Designing a minibinder for a clostridial ribonuclease P protein

A helix-borne phenylalanine, set in a surface rich in lysine and arginine, marks this site on the ribonuclease P protein component from Clostridia. Every structure and outcome here reflects how a computational model sees the interface, and none was measured in a laboratory.

Target sequence: MVMKKTKMLKKNYEFKKVLTKGKCFSGKYIMAFIQKNNSKRLNFLGLAISTKVCKAVGRNRLKRLIRESYLLEESKIPEGYSIVFLWNKREKPENAYFKNIYDDVKKIFSKAELYSEKG

Starting binder sequence: KLKEILEKYDPTEEEYEKEKGKMGFTLFLLLRLILRIKNGESNEDAEKTVEDFAEDPNDELILDNN

Backbone model:
Amino acid sequence: MVMKKTKMLKKNYEFKKVLTKGKCFSGKYIMAFIQKNNSKRLNFLGLAISTKVCKAVGRNRLKRLIRESYLLEESKIPEGYSIVFLWNKREKPENAYFKNIYDDVKKIFSKAELYSEKG
Amino acid sequence: KLKEILEKYDPTEEEYEKEKGKMGFTLFLLLRLILRIKNGESNEDAEKTVEDFAEDPNDELILDNN
């Protein structure tokens, strides 16, 4: 599945900008920092997971769940936002199923008022 | 617990800006959130994040950059 309106954050300074200027919103399993960026056409997505949560294979699985959940919601939120998702390290990675992660993405976007795009 | 963390970490904006390039991501984010809380930008999610990050401020976040 290809993201049409979103590019991945790659550079450390890009992540730091969102983490510095973005607002924090949490679900049960993941949290996000969300910043209105200067682009009117693109969203940016970053994923950051602590090495202490699980091994690299497990972290890659968590990143896939988050990316897939984001993709389902990409068309439903406004363009022009940069988002960094992090794993809630108090939660065990084995509790990560697509449904819980997807529910968290929706909860986070609701808290951030991204579904009320008309405002 | 939040009160203890805020007492332990007391950065100024100037100190944070000077040192932020030398910090790992967890400490960088922890101090940034503490500054925001002390400046009156309190919200439940940010405060909980401060508590979680303060438990291991040297924890390393792996950025997805592939």

The 66-residue binder lays its third and fourth helices against the target and pairs a short strand with the target's backbone, close to that phenylalanine, Phe15. Each trial makes one or more substitutions in the baseline, meaning the best design so far, and is compared with it.

1. What does I62D do to the binder's strand, where Ile62 pairs with the backbone of target Ile49 and rests against target Thr51? Predicted affinity rises, and the substitution enters the baseline. Asp62 keeps the backbone pairing and forms salt bridges with target Arg59 and Lys63. A carboxylate probably suits these basic neighbors better than a hydrocarbon does.

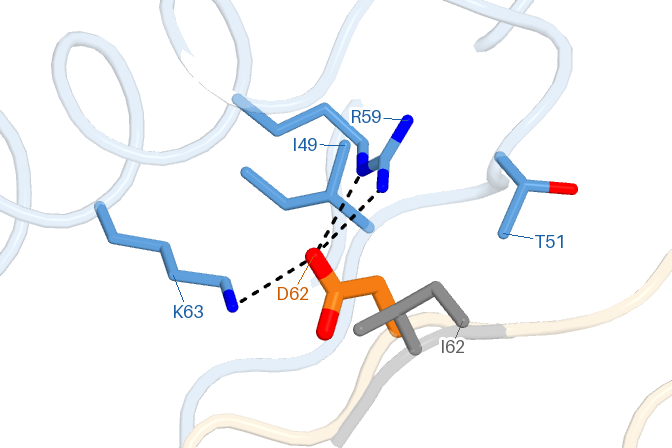
I62D with target Ile49, Thr51, Arg59 and Lys63, showing the old side chain in gray, the new one in orange and target residues in blue. These views use one predicted model apiece and draw its polar contacts as dashes; the text goes by what most predictions agree on, which may be fewer bonds.

2. Binder Glu60, in a loop, hydrogen-bonds to target Thr51 through its backbone, so what follows from the charge reversal E60R? Computed binding is essentially unchanged, and the baseline stands. Arg60 makes the same bonds, which suggests that the main chain does the work here.

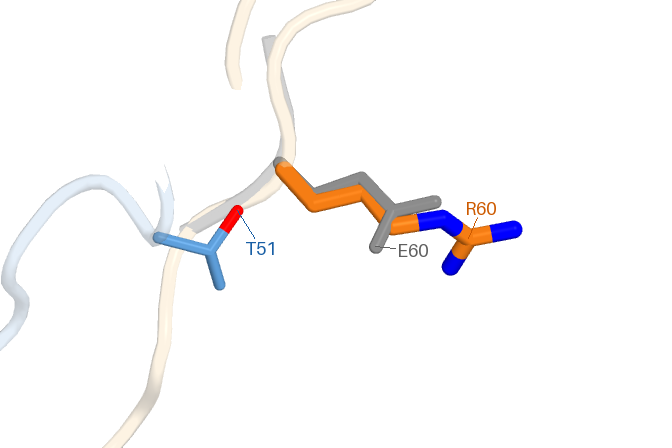
E60R beside target Thr51.

3. How does the design respond to F28E, which replaces a third-helix ring lying against target Lys16? The predicted effect is positive, and Glu28 is carried forward. It still lies along the lysine and adds a salt bridge to it. That charge pairing seems to outweigh the contacts lost elsewhere with target Asn12 and Phe33.

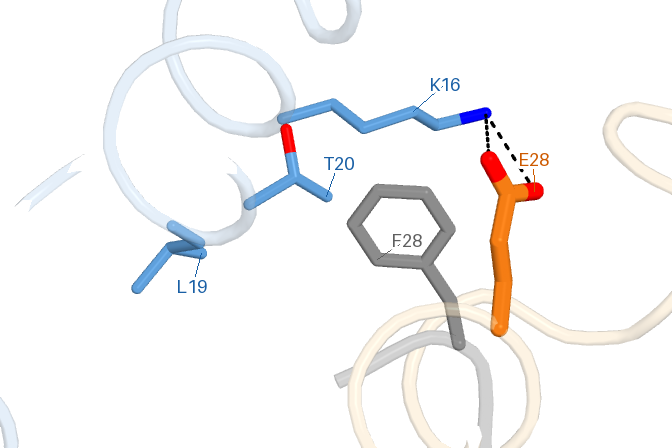
F28E with target Lys16, Leu19 and Thr20.

4. What happens when A46V and L63F come together, given that binder Ala46 only grazes target Cys24 and binder Leu63 touches target Asn12, Phe15 and Ala48? Predicted affinity holds about level, so neither is kept. Val46 still hardly reaches the cysteine, while Phe63 adds contact with target Leu19. Gains and losses elsewhere may offset each other.

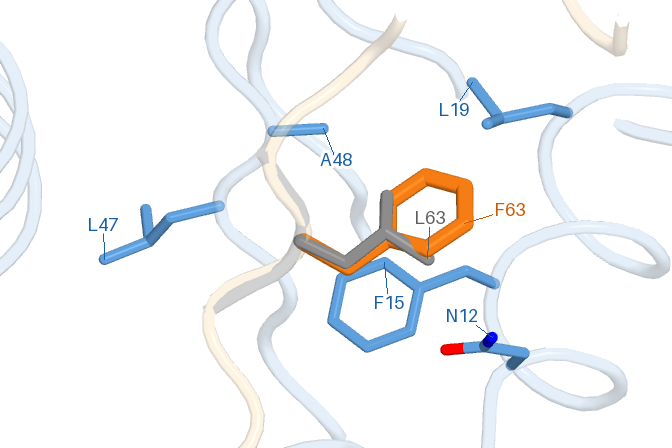
L63F among target Asn12, Phe15, Leu19, Leu47 and Ala48.

5. Binder Asp59 hydrogen-bonds to target Ser50 and forms a salt bridge with target Lys89, so how does D59N fare in this loop? Predicted affinity falls sharply, and Asp59 stays. The asparagine keeps the serine bond and touches target Lys52, but the salt bridge is gone. Since the side chains are nearly the same shape, the missing charge is the likely cause.

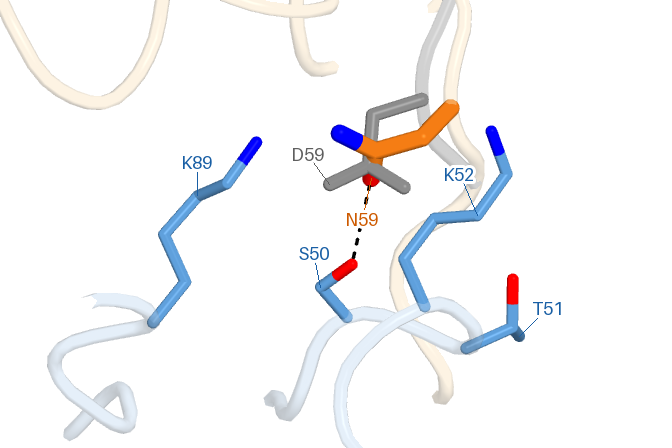
D59N with target Ser50, Thr51, Lys52 and Lys89.

6. What is the effect of D62V, at the binder aspartate that pairs with target Arg59 and Lys63? Computed binding goes down, and the baseline keeps Asp62. Valine behaves much like the original isoleucine, holding the backbone bond to target Ile49 and leaning on target Thr51 without any salt bridge. Both nonpolar variants thus point to a preference for negative charge here.

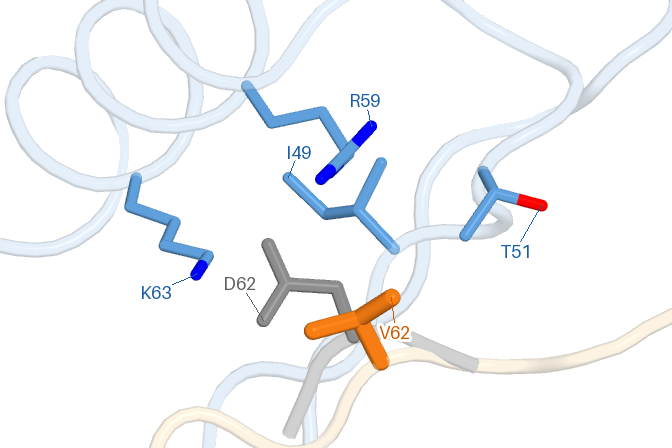
D62V with target Ile49, Thr51, Arg59 and Lys63.

7. In the binder's third helix, Arg32 lies against target Thr20; what comes of R32H? The substitution is computed to be unfavorable and is dropped. His32 keeps that contact and even adds a hydrogen bond to the threonine's backbone, while binder Arg36 loses its hold on target Lys21. These contacts do not clearly explain the result.

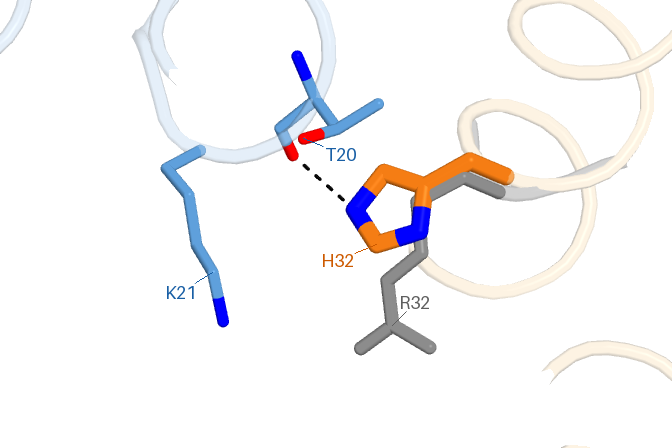
R32H beside target Thr20 and Lys21.

8. Binder Phe25 sits against target Phe15, Lys16 and Leu19, while binder Asp45 lies along target residues 24 to 26, bonding to the backbone of target Ser26 and pairing with target Lys111. What do F25E and D45F do together? The predicted effect is strongly negative, and both are discarded. The binder can no longer be placed reliably on the target. A charge on a largely nonpolar patch could be responsible, as could the loss of the aspartate's polar bonds, and the trial cannot separate them.

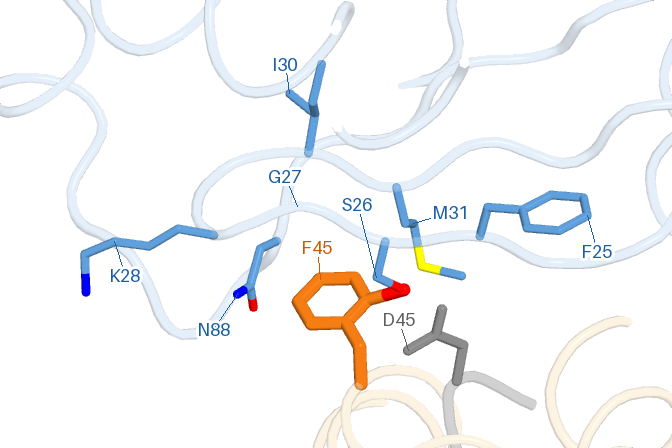
D45F with target Phe25, Ser26, Gly27, Lys28, Ile30, Met31 and Asn88.

9. How do D45N and D56K fare, replacing binder aspartates that form salt bridges with target Lys111 and Lys52, respectively? Predicted affinity decreases greatly, leaving the baseline as it is. No dependable bound arrangement emerges. Removing one negative charge and reversing another plausibly works against so basic a surface, though the share of each is unknown.

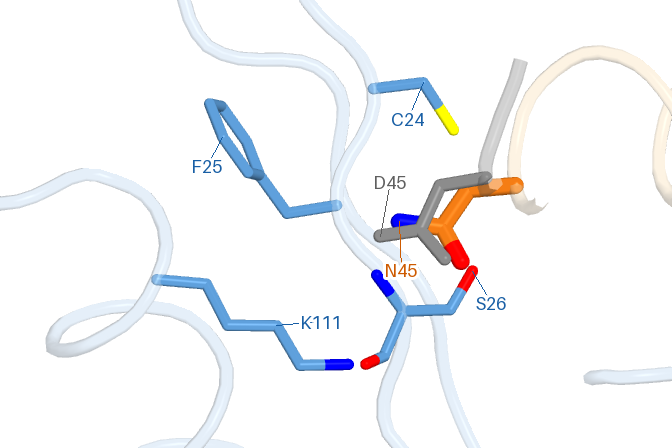
D45N with target Cys24, Phe25, Ser26 and Lys111.

10. What does R32W bring to the spot where binder Arg32 meets target Thr20? Computed binding goes down steeply, and Arg32 remains. The modelled complex is too uncertain for its contacts to be read. Taken with the histidine variant, this suggests that a flexible, positively charged side chain fits here better than a rigid ring.

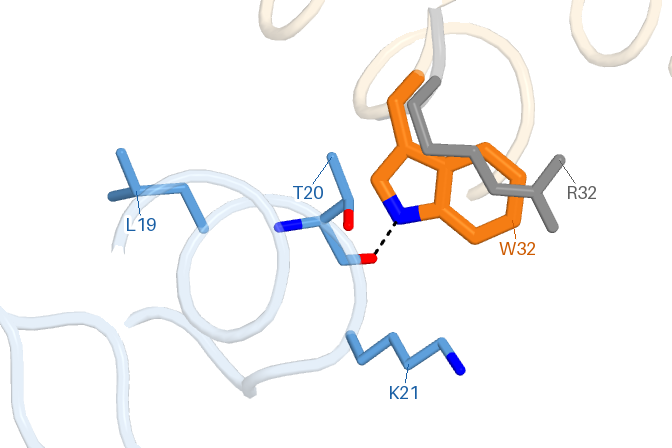
R32W with target Leu19, Thr20 and Lys21.

11. With binder Leu29 touching target Leu19 and binder Ala46 just brushing target Cys24, what results from L29V plus A46L? Predicted affinity increases greatly, and both join the baseline. Val29 contacts target Leu19 and Thr20, and Leu46 settles against Cys24. The binder also regains contact with target Met31 through Thr49, and its Leu33 again meets target Phe33. The two helices may now seat more snugly, but neither substitution can take the credit alone.

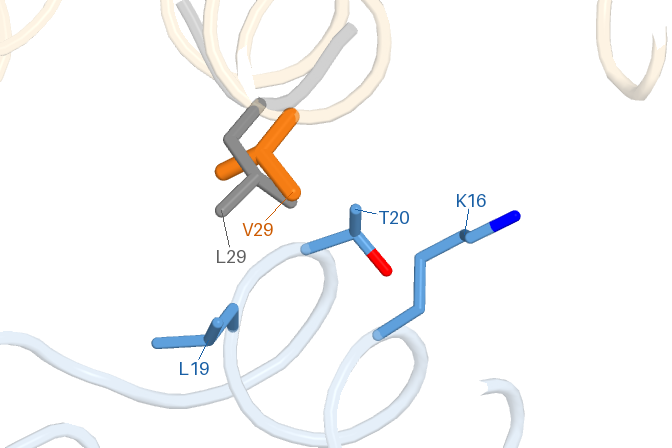
L29V with target Lys16, Leu19 and Thr20.

12. Binder Glu28 lies along target Lys16 and pairs with its charge, so where does E28W lead? It is computed to be highly unfavorable, and Glu28 is retained. Tryptophan touches the lysine without a salt bridge, and binder Asp52 also loses its bridge to target Arg90. As with the starting phenylalanine, aromatic contact appears to be a poor replacement for charge pairing.

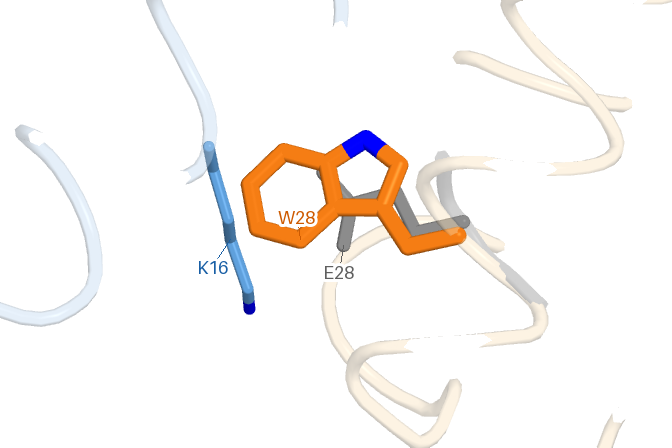
E28W beside target Lys16.

13. Binder Arg36 hydrogen-bonds to the backbone of target Thr20 and Gly22, and binder Asp45 engages target residues 24 to 26 and Lys111. What is the outcome of R36S with D45W? Predicted affinity falls a long way, and neither is adopted. Ser36 makes no lasting contact with the target, and Trp45 keeps only target Cys24. The lost polar bonds at either position, or both, probably account for the drop.

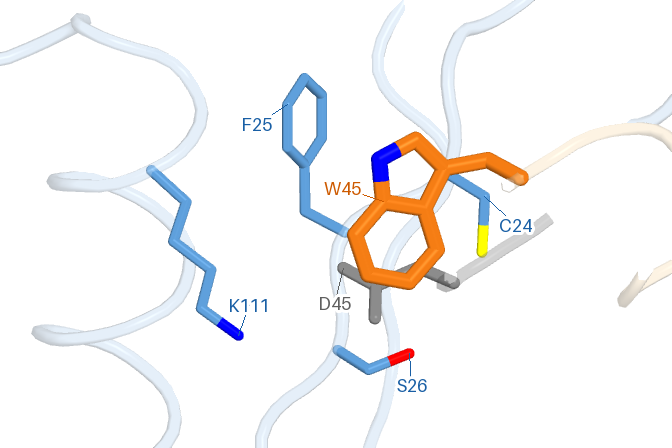
D45W with target Cys24, Phe25, Ser26 and Lys111.

14. What does L63F do by itself, at the binder strand position facing target Asn12, Phe15 and Ala48? The predicted effect is roughly neutral, so Leu63 stays. Phenylalanine touches the same residues. In agreement with trial 4, this patch seems to accept either hydrophobic side chain.

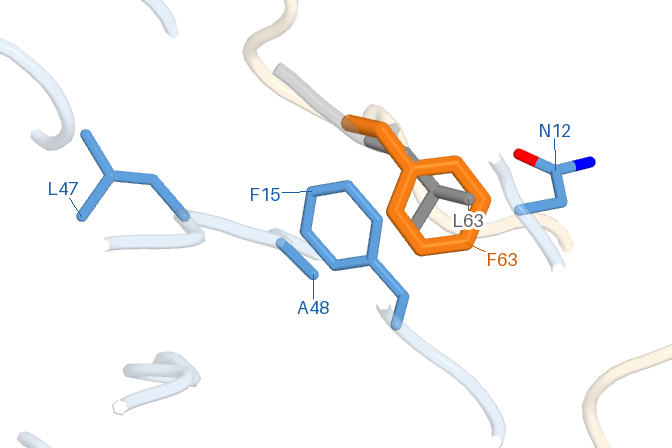
L63F among target Asn12, Phe15, Leu47 and Ala48.

15. In the binder's fourth helix, Leu46 rests on target Cys24; how does L46W compare? The predicted effect is strongly negative, and the baseline keeps leucine. Trp46 still reaches the cysteine, but along the same helix Asp45 loses contact with it, Thr49 leaves target Met31, and Asp52 loses its salt bridge to target Arg90. The bulky ring probably displaces the helix in a way that alanine, valine and leucine do not.

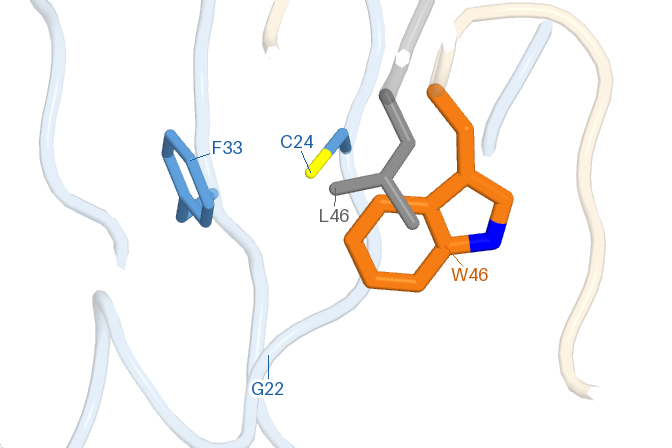
L46W with target Gly22, Cys24 and Phe33.

16. What follows from F25M and E60M, when binder Phe25 spans target Asn12, Phe15, Lys16 and Leu19, and binder Glu60 touches and hydrogen-bonds to target Thr51? Computed binding stays about the same, and neither is carried forward. Met60 preserves the backbone bonds, while Met25 touches only Asn12. The contacts do not explain why losing so much packing costs so little.

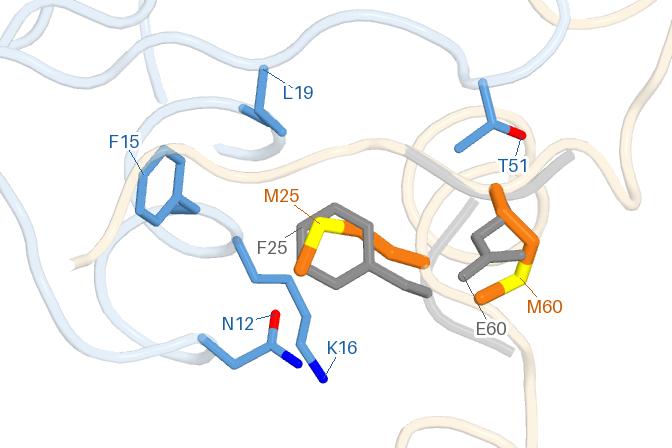
F25M and E60M with target Asn12, Phe15, Lys16, Leu19 and Thr51.

The best design overall is the one from trial 11, which carries I62D, F28E, L29V and A46L. Its predicted affinity is far above that of the starting design, and its interface is modelled with confidence.

Final binder sequence: KLKEILEKYDPTEEEYEKEKGKMGFTLEVLLRLILRIKNGESNEDLEKTVEDFAEDPNDELDLDNN

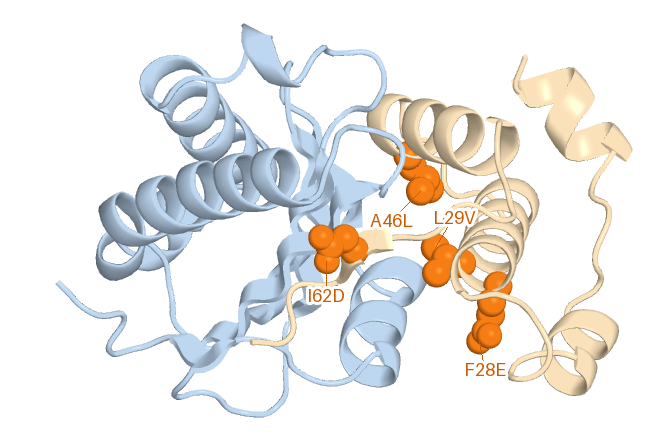
The whole final complex, with the target in pale blue, the binder in pale orange and the side chains that differ from the start as orange spheres.

Against this target, the predictions favor acidic side chains placed opposite lysines and arginines. The clearest cases are binder Glu28 facing target Lys16, binder Asp59 facing target Lys89, and binder Asp62 facing target Arg59 and Lys63. Binder Asp45 and Asp56 probably belong with them, although they are only ever changed alongside another residue.

Between these charges, the predictions favor moderately sized nonpolar side chains: binder Val29 and Leu46, supported as a pair, against target Leu19 and Cys24, and leucine or phenylalanine at binder position 63 against target Phe15. Arginine is the preferred residue of those tried at binder position 32. Binder position 60 bonds through its backbone and tolerates varied side chains, and position 25 appears to accept methionine as well as phenylalanine. The changes to avoid, by these predictions, are neutralizing or reversing the paired acids and placing tryptophan at binder positions 28, 32 or 46.